User: What is the target, and where does the binder sit?

Expert: It is a condensation domain-containing protein from Enterobacterales, possibly just one domain of it. The site combines helices rich in aromatic side chains with neighbouring loops.

User: Here is the target sequence: RLATIPFIASPFPLTPIQHAYWIGRKNLFNYGGVACHAIFEWDCQRHIWEPASLEKAWNKVIQRHDMLRMIIDDDGQQRILKEVPYFHFIQHDLTNLTQQEQQESLTQIREALSYRVLPTESWPLFEVEISWLNNDCYRLHINLDLLQFDTMSFKILFDDLFNAYSGQELIPQTFTFRDYCLKNQTNRNSDEWKMAWCYWQDLFTFCPIFTDKEFIHY

And the starting design, a 67-residue minibinder: MIELSEEKRKLFEEFMKELREENPELFDELMKISKKVAEQAGIPLEDAEILVFGINLNQVLQARKRR

A model of the two together, with the target as the first chain:
């Protein structure tokens, strides 16, 4: 039984859904490998959403959610890294471009993120980038690999980000992603799994790419 | 119960047929995954197949858009 050390990177198997995502990354369909992504973009103002503070908040979210510290080895076994390096946002300076050139660059950035296949044996399996449009305005790009989000609501993730940015202490997680994966191996049909299934069903009607969403909250 | 538009259902059925003919070993592996999903989620196998093979169909379609 693997349940005694929740912070140690003991290997554990992929869920069936994770396995399906992982297969498609391996270029086994004669079409090239592609990772399934949820891409979120927000136009932010520096004086409301200060980038260094947002970066600090994201790193607190990484510590709270073990799935954001997950890797998968070549044999398809998951492990959770106990500690990871401080994550730095990639920044693009588009301030010297025309508005048309900015839109072209933003499209290219989104396309690059959409087709990125990050190596699963290395952390991180997500990307957060900032594109500066002028001295105050930037676009935040968040690229989340669906391989990591079998059971996690994006709402929970982004609520935690807002709370951490606002200085609230995040409540310690009592039921982790690893716990879910190990419990799910007992072949149980729980209400939690049925709720996750409804979420994934809405997400997977072929093109579950979230683009151009605007957060209502700052 | 997963409901697909007529266009998506036709595309899905063509993908299933082509994969079964061109790579039967991979088809069998995805079918095994689909059976595990159906069992764990308590859903019909047909719905689990749409989910599992649909994930990979989406990846194929995205790869094709690069061209």
């Amino acid at each position: 039984r693997l349940a005694t050390i929740p912070f140690i990177a003991s290997p554990f198997p992929l869920t069936p859904i994770q396995h399906a995502y992982w297969i498609g990354r391996k270029n086994l369909f004669n079409y090239g490998g592609v990772a399934c992504h949820a891409i979120f973009e927000w136009d932010c103002q520096r004086h409301i959403w200060e980038p260094a503070s947002l970066e600090k908040a994201w790193n607190k979210v990484i510590q709270r959610h073990d799935m954001l510290r997950m890797i998968i080895d070549d044999d398809g076994q998951q492990r959770i890294l106990k500690e990871v390096p401080y994550f730095h946002f990639i920044q693009h300076d588009l301030t010297n471009l025309t508005q048309q050139e900015q839109q072209e660059s933003l499209t290219q950035i989104r396309e690059a993120l959409s087709y990125r296949v990050l190596p699963t044996e290395s952390w991180p399996l997500f990307e957060v980038e900032i594109s500066w449009l002028n001295n105050d305005c930037y676009r935040l790009h968040i690229n989340l690999d669906l391989l990591q989000f079998d059971t996690m609501s994006f709402k929970i993730l982004f609520d935690d980000l807002f709370n951490a940015y606002s200085g609230q202490e995040l409540i310690p997680q009592t039921f982790t992603f690893r716990d879910y994966c190990l419990k799910n191996q007992t072949n149980r049909n729980s209400d939690e799994w049925k709720m996750a299934w409804c979420y994934w069903q809405d997400l997977f009607t072929f093109c579950p790419i979230f683009t151009d969403k605007e957060f209502i909250h700052y | 119960m997963i409901e697909l538009s007529e266009e998506k259902r036709k595309l899905f059925e063509e993908f299933m047929k082509e994969l079964r003919e061109e790579n039967p070993e991979l088809f069998d592996e995805l079918m095994k995954i689909s059976k595990k999903v159906a069992e764990q989620a308590g859903i019909p196998l047909e719905d689990a197949e749409i989910l599992v093979f649909g994930i990979n169909l989406n990846q194929v379609l995205q790869a094709r858009k690069r061209r």

How do they meet?

Expert: The binder's second helix lies against target P16, H19 and I23, and its third against target Y21, Y31, V34 and Y115. All structures and effects here are computed predictions, with no experimental confirmation. Each mutant alters the binder and is compared with the incumbent, the best design so far.

User: Does I55P improve binding?

Expert: Yes, an improvement is predicted, making this the incumbent. In the third helix, isoleucine touches target A20 and Y21; proline touches target Y21, C36 and F204. The pose shifts, trading two hydrogen bonds for contacts with target I209 and F210. Proline often bends helices, which may explain the reseating.

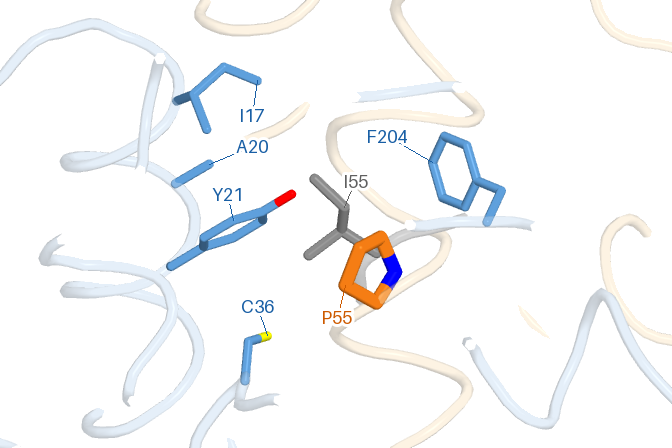
I55P, old side chain gray and new orange, with target A20, Y21, C36 and F204 in blue. The close-ups each come from a single predicted structure, whose polar contacts are dashed; the text follows the consensus of the predictions, so the two can differ.

User: Does K8E with N56F bring stronger binding?

Expert: No, predicted binding weakens. Binder F56 reaches more of the target than asparagine does, including Y21 and V34, but E8, in the first helix, loses lysine's packing and backbone hydrogen bond at target F210. That loss may outweigh the gain.

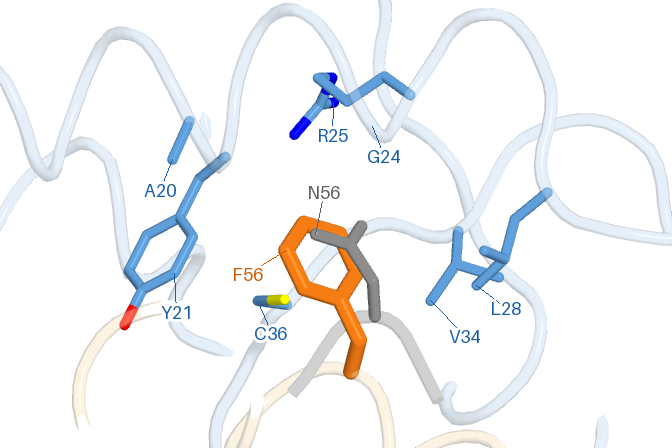
N56F near target Y21, G24, L28, V34 and C36.

User: I'm tempted to drop the K8Y, P55E, Q59E, R66K mutant. Would I miss a better binder?

Expert: No, it is predicted to be far worse, with no reliable placement. Burying charge where binder P55 and Q59 meet target F204, V34 and C36 could be costly, though no substitution is isolated.

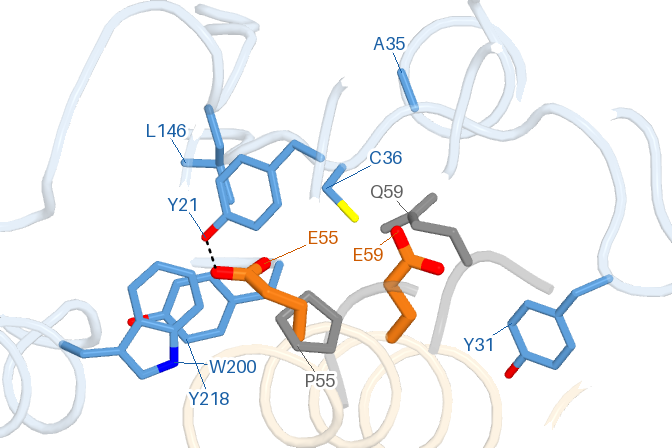
P55E and Q59E with target Y21, A35, C36 and L146.

User: Do A41F and N56H strengthen or weaken the complex?

Expert: They strengthen it in the prediction, and both carry forward. In the second helix, alanine only grazes target W193, whereas phenylalanine lies against target I17, W193, W197 and W200. Binder H56 hydrogen-bonds to the backbone of target A20 and touches target Y21 and C36. Either could be responsible.

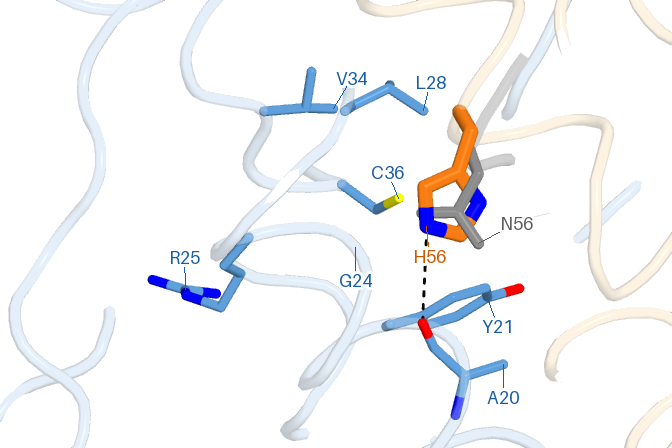
N56H beside target A20, Y21 and C36.

User: Is K8R, L19I, R66N an improvement?

Expert: No, a predicted regression. Binder R8 gains a salt bridge to target D212, N66 hydrogen-bonds to target Y115, and position 19 moves from target L28 to F29. These contacts don't explain the decline.

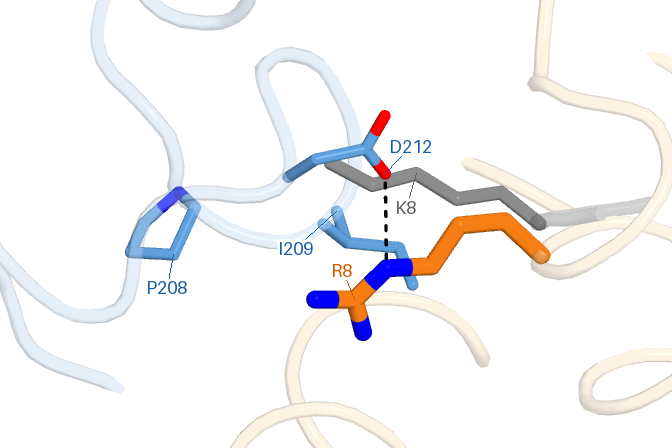
K8R with target P208, I209 and D212.

User: Does F15A with Q59M bind more strongly?

Expert: No, predicted binding roughly matches the incumbent, which stays. Alanine leaves target Y31, and methionine keeps touching target H37 but loses glutamine's hydrogen bonds. New contacts from binder L51 and N58 may compensate.

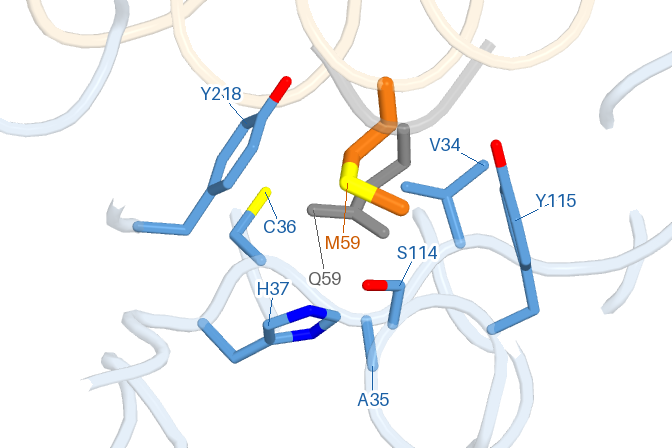
Q59M among target V34, H37 and Y115.

User: Would skipping E22Q with F41N cost me a better binder?

Expert: No, it is expected to bind about the same, so neither is kept. Binder Q22 trades a hydrogen bond with target N30 for contact with target F29. Binder N41 retains target W193 and W197 but loses I17 and W200, suggesting that phenylalanine is not essential.

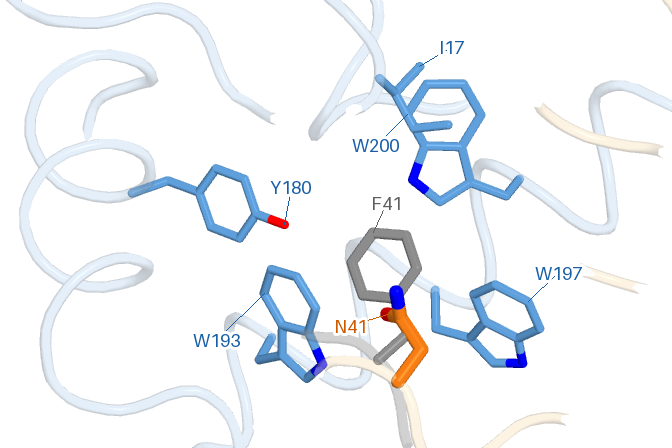
F41N facing target I17, W193, W197 and W200.

User: Do K8R, E39D, Q62I and R66N strengthen or weaken the complex?

Expert: The model has them strengthening it, giving a new incumbent. Binder R8 again pairs with target D212, and N66 bonds to target Y115. Binder I62 reaches target E214 where glutamine has no steady partner, while position 39 still only brushes target R188. K8R and R66N also appear in a weaker mutant, so the accompanying substitutions seem to matter.

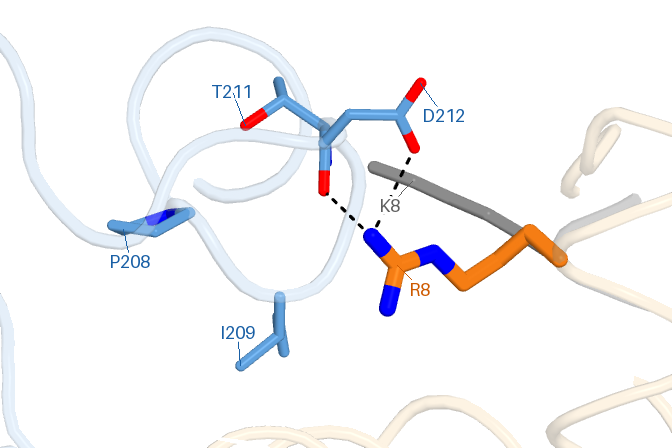
K8R near target T211 and D212.

User: Does L4F with I33V improve binding?

Expert: No, a large regression is predicted, and the placement becomes uncertain. Binder I33 rests on target P16, H19 and A20, which valine may cover less well. Alternatively, phenylalanine may crowd the binder loop where L4 skims target F210.

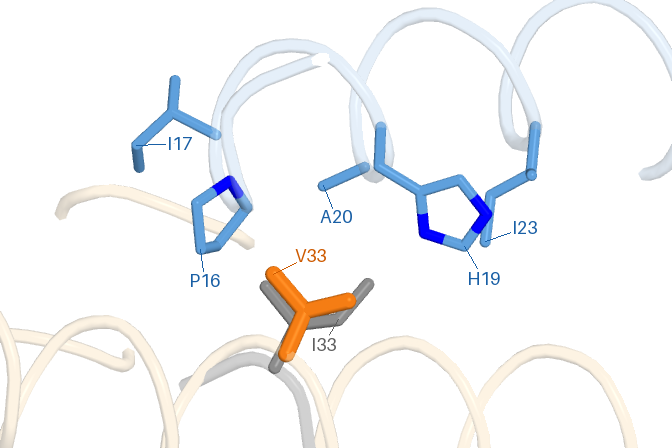
I33V opposite target P16, H19 and A20.

User: Does F15V with V52I give stronger binding?

Expert: No, predicted binding weakens greatly. Valine at 15 loses target F29. Isoleucine at 52 presses more closely on target I17 and A20, while binder F41 loses target W200. The added bulk may disturb neighbouring packing.

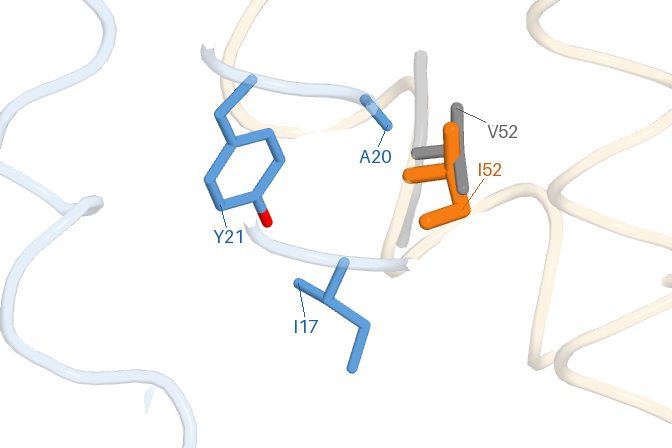
V52I beside target I17, A20 and Y21.

User: Would I lose a better binder by dropping I43W with R64Y?

Expert: No, modelled binding declines. Binder I43, in a loop, sits on target W197, but tryptophan finds no lasting contact, perhaps being too large. Position 64 only grazes target Y31 either way.

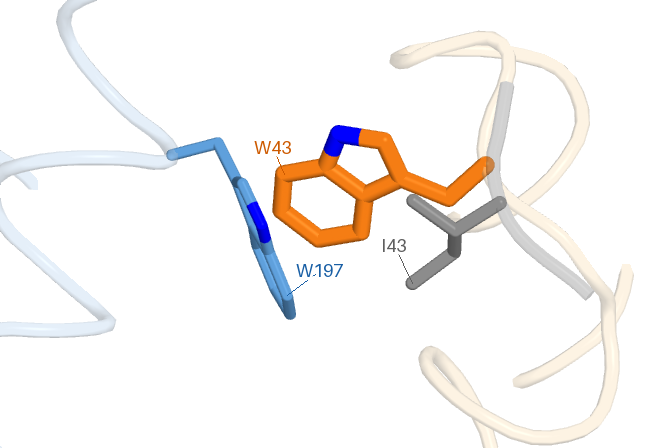
I43W with target W197.

User: Do K36L and P55I strengthen or weaken the complex?

Expert: They weaken it sharply in the prediction, leaving no dependable pose. Binder K36 normally touches target P16, and P55 nestles among target Y21, C36, L146 and I209. Restoring isoleucine may undo that fit, though K36L could contribute.

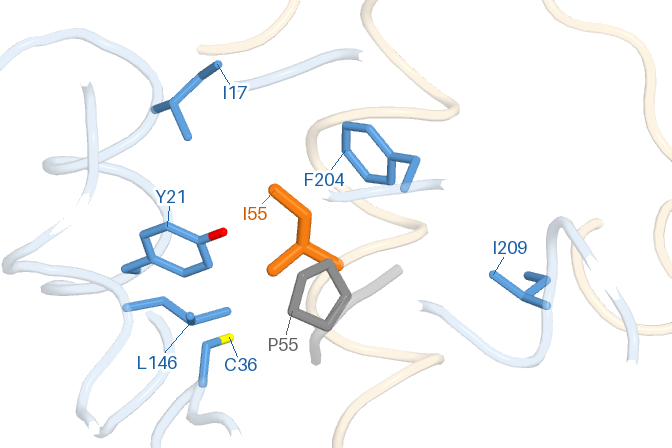
P55I with target Y21, C36, L146 and I209.

User: Does the F15M, L30F, F53M mutant represent an improvement?

Expert: Yes, a predicted improvement, and it becomes the incumbent. Binder F30 covers target A20 and I23, as leucine does. Binder M15 leaves target F29 and skims Y31, position 53 remains without a steady partner, and H56 gains target G24. The contacts offer little explanation.

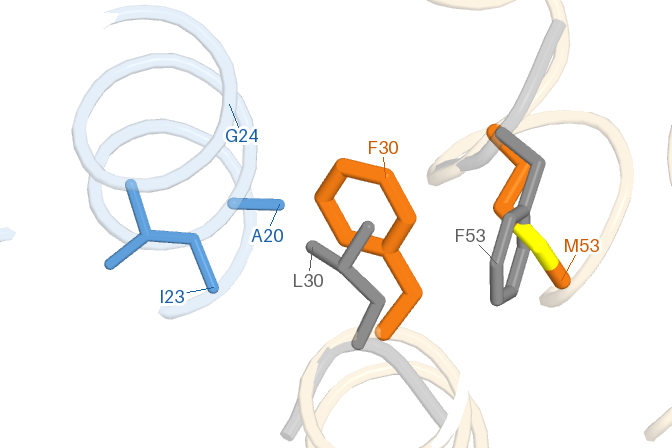
L30F and F53M with target A20, I23 and G24.

User: Do R8E, F41A, L51I and H56F bring stronger binding?

Expert: No, binding is predicted to weaken. Binder E8 loses arginine's hydrogen bond to the backbone of target I209, and A41 keeps only target W193. Binder I51 trades target F204 for W197, and F56 shifts toward target Y31. Both mutants pairing E8 with F56 decline, so their effects remain entangled.

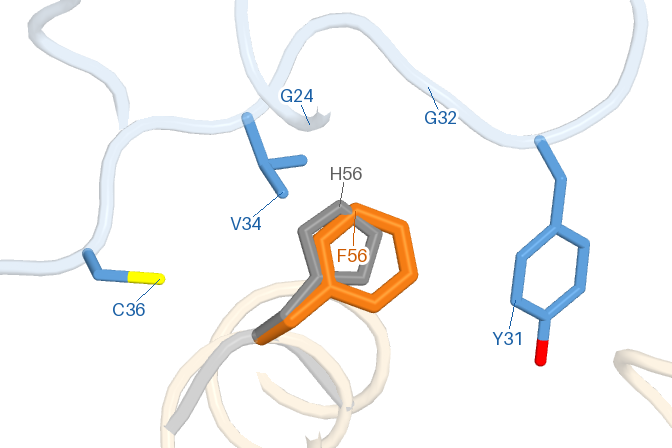
H56F near target G24, Y31, G32 and V34.

User: I'm tempted to drop L11T with M16K. Would I miss a better binder?

Expert: Yes, keep it as the incumbent; predicted binding is far better. In the first helix, threonine touches target F210 where leucine has no steady contact, and binder N58 joins it there. Position 16 has no regular target partner before or after. A smaller residue at 11 may let F210 settle closer, but M16K could act indirectly.

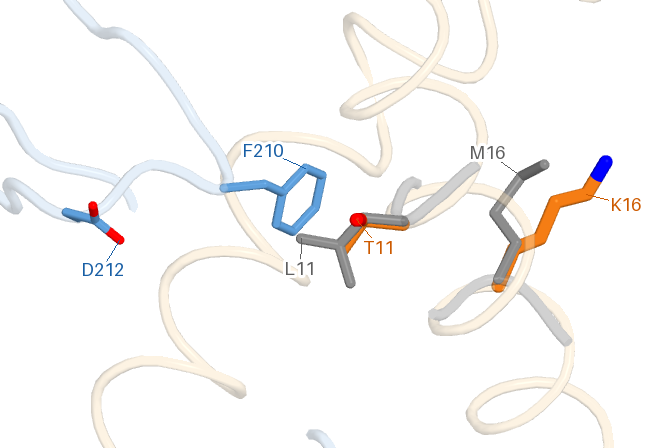
L11T and M16K with target F210 and D212.

User: Do M15F, P55W and N66W strengthen or weaken the complex?

Expert: They are predicted to weaken it. Binder W55 reaches beyond proline's partners to target H37, L203 and C207, F15 regains target F29, and W66 keeps touching target Y115 without the hydrogen bond. Binder T11 loses target F210, so the extra bulk may displace useful contacts.

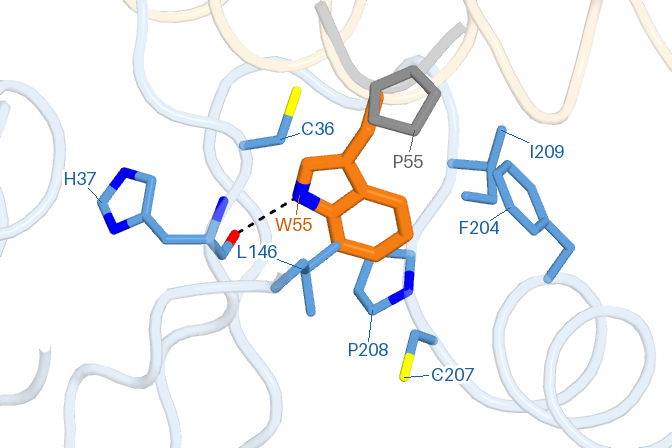
P55W among target C36, H37, L146, F204 and C207.

User: Is F12L, Q40N, F41Y, P55L an improvement?

Expert: No, the prediction is much worse, with no trustworthy pose. All four alter interface residues: binder F12 on target F210, F41 on the tryptophans, P55 in its pocket, and Q40, which hydrogen-bonds to target Y180 and Q185. Shorter asparagine might not reach, but the blame cannot be assigned.

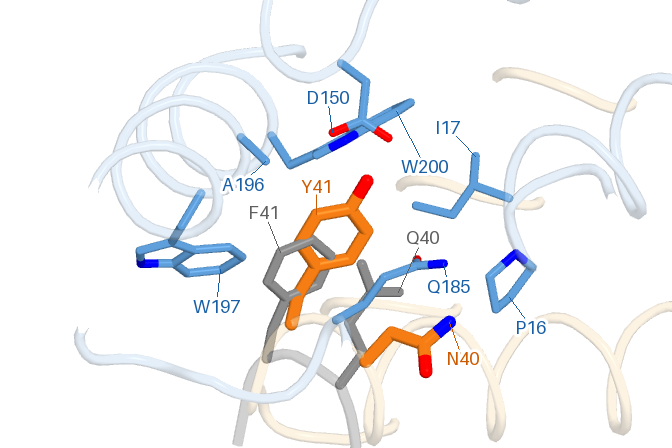
F41Y and Q40N, overlaid on the incumbent's pose, with target Q185, W197 and W200.

User: Which design is best overall?

Expert: The incumbent completed by L11T and M16K, predicted to bind far better than the start, with a confidently modelled interface.

Its sequence is: MIELSEERRKTFEEMKKELREENPELFDEFMKISKKVADQFGIPLEDAEILVMGPHLNQVLIARKNR

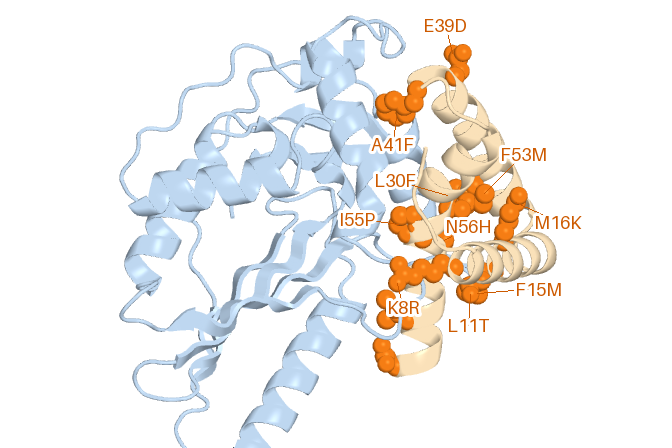
The final complex, target pale blue and binder pale orange, with side chains that differ from the start as orange spheres.

User: So what does this target want from a binder?

Expert: The predictions favor well-fitted nonpolar packing with polar contacts around it. The clearest preference is proline at binder 55, against target Y21, C36, L146 and F204, since only I55P is tested alone.

The rest comes from combinations and final contacts. Binder F30 and I33 cover the target helix around A20, while F41, I43 and L51 meet the target's tryptophans, though asparagine is tolerated at 41. Small T11, aromatic F12 and polar N58 surround target F210, with R8 nearby. Hydrogen-bonding side chains suit binder 40, 56 and 66, facing target Q185, Y31 and Y115 respectively.

The predictions argue against replacing binder P55, pairing glutamate at 8 with phenylalanine at 56, and combinations that enlarge positions 43 or 52 or shorten 33. Extra bulk and extra contacts do not reliably improve predicted binding.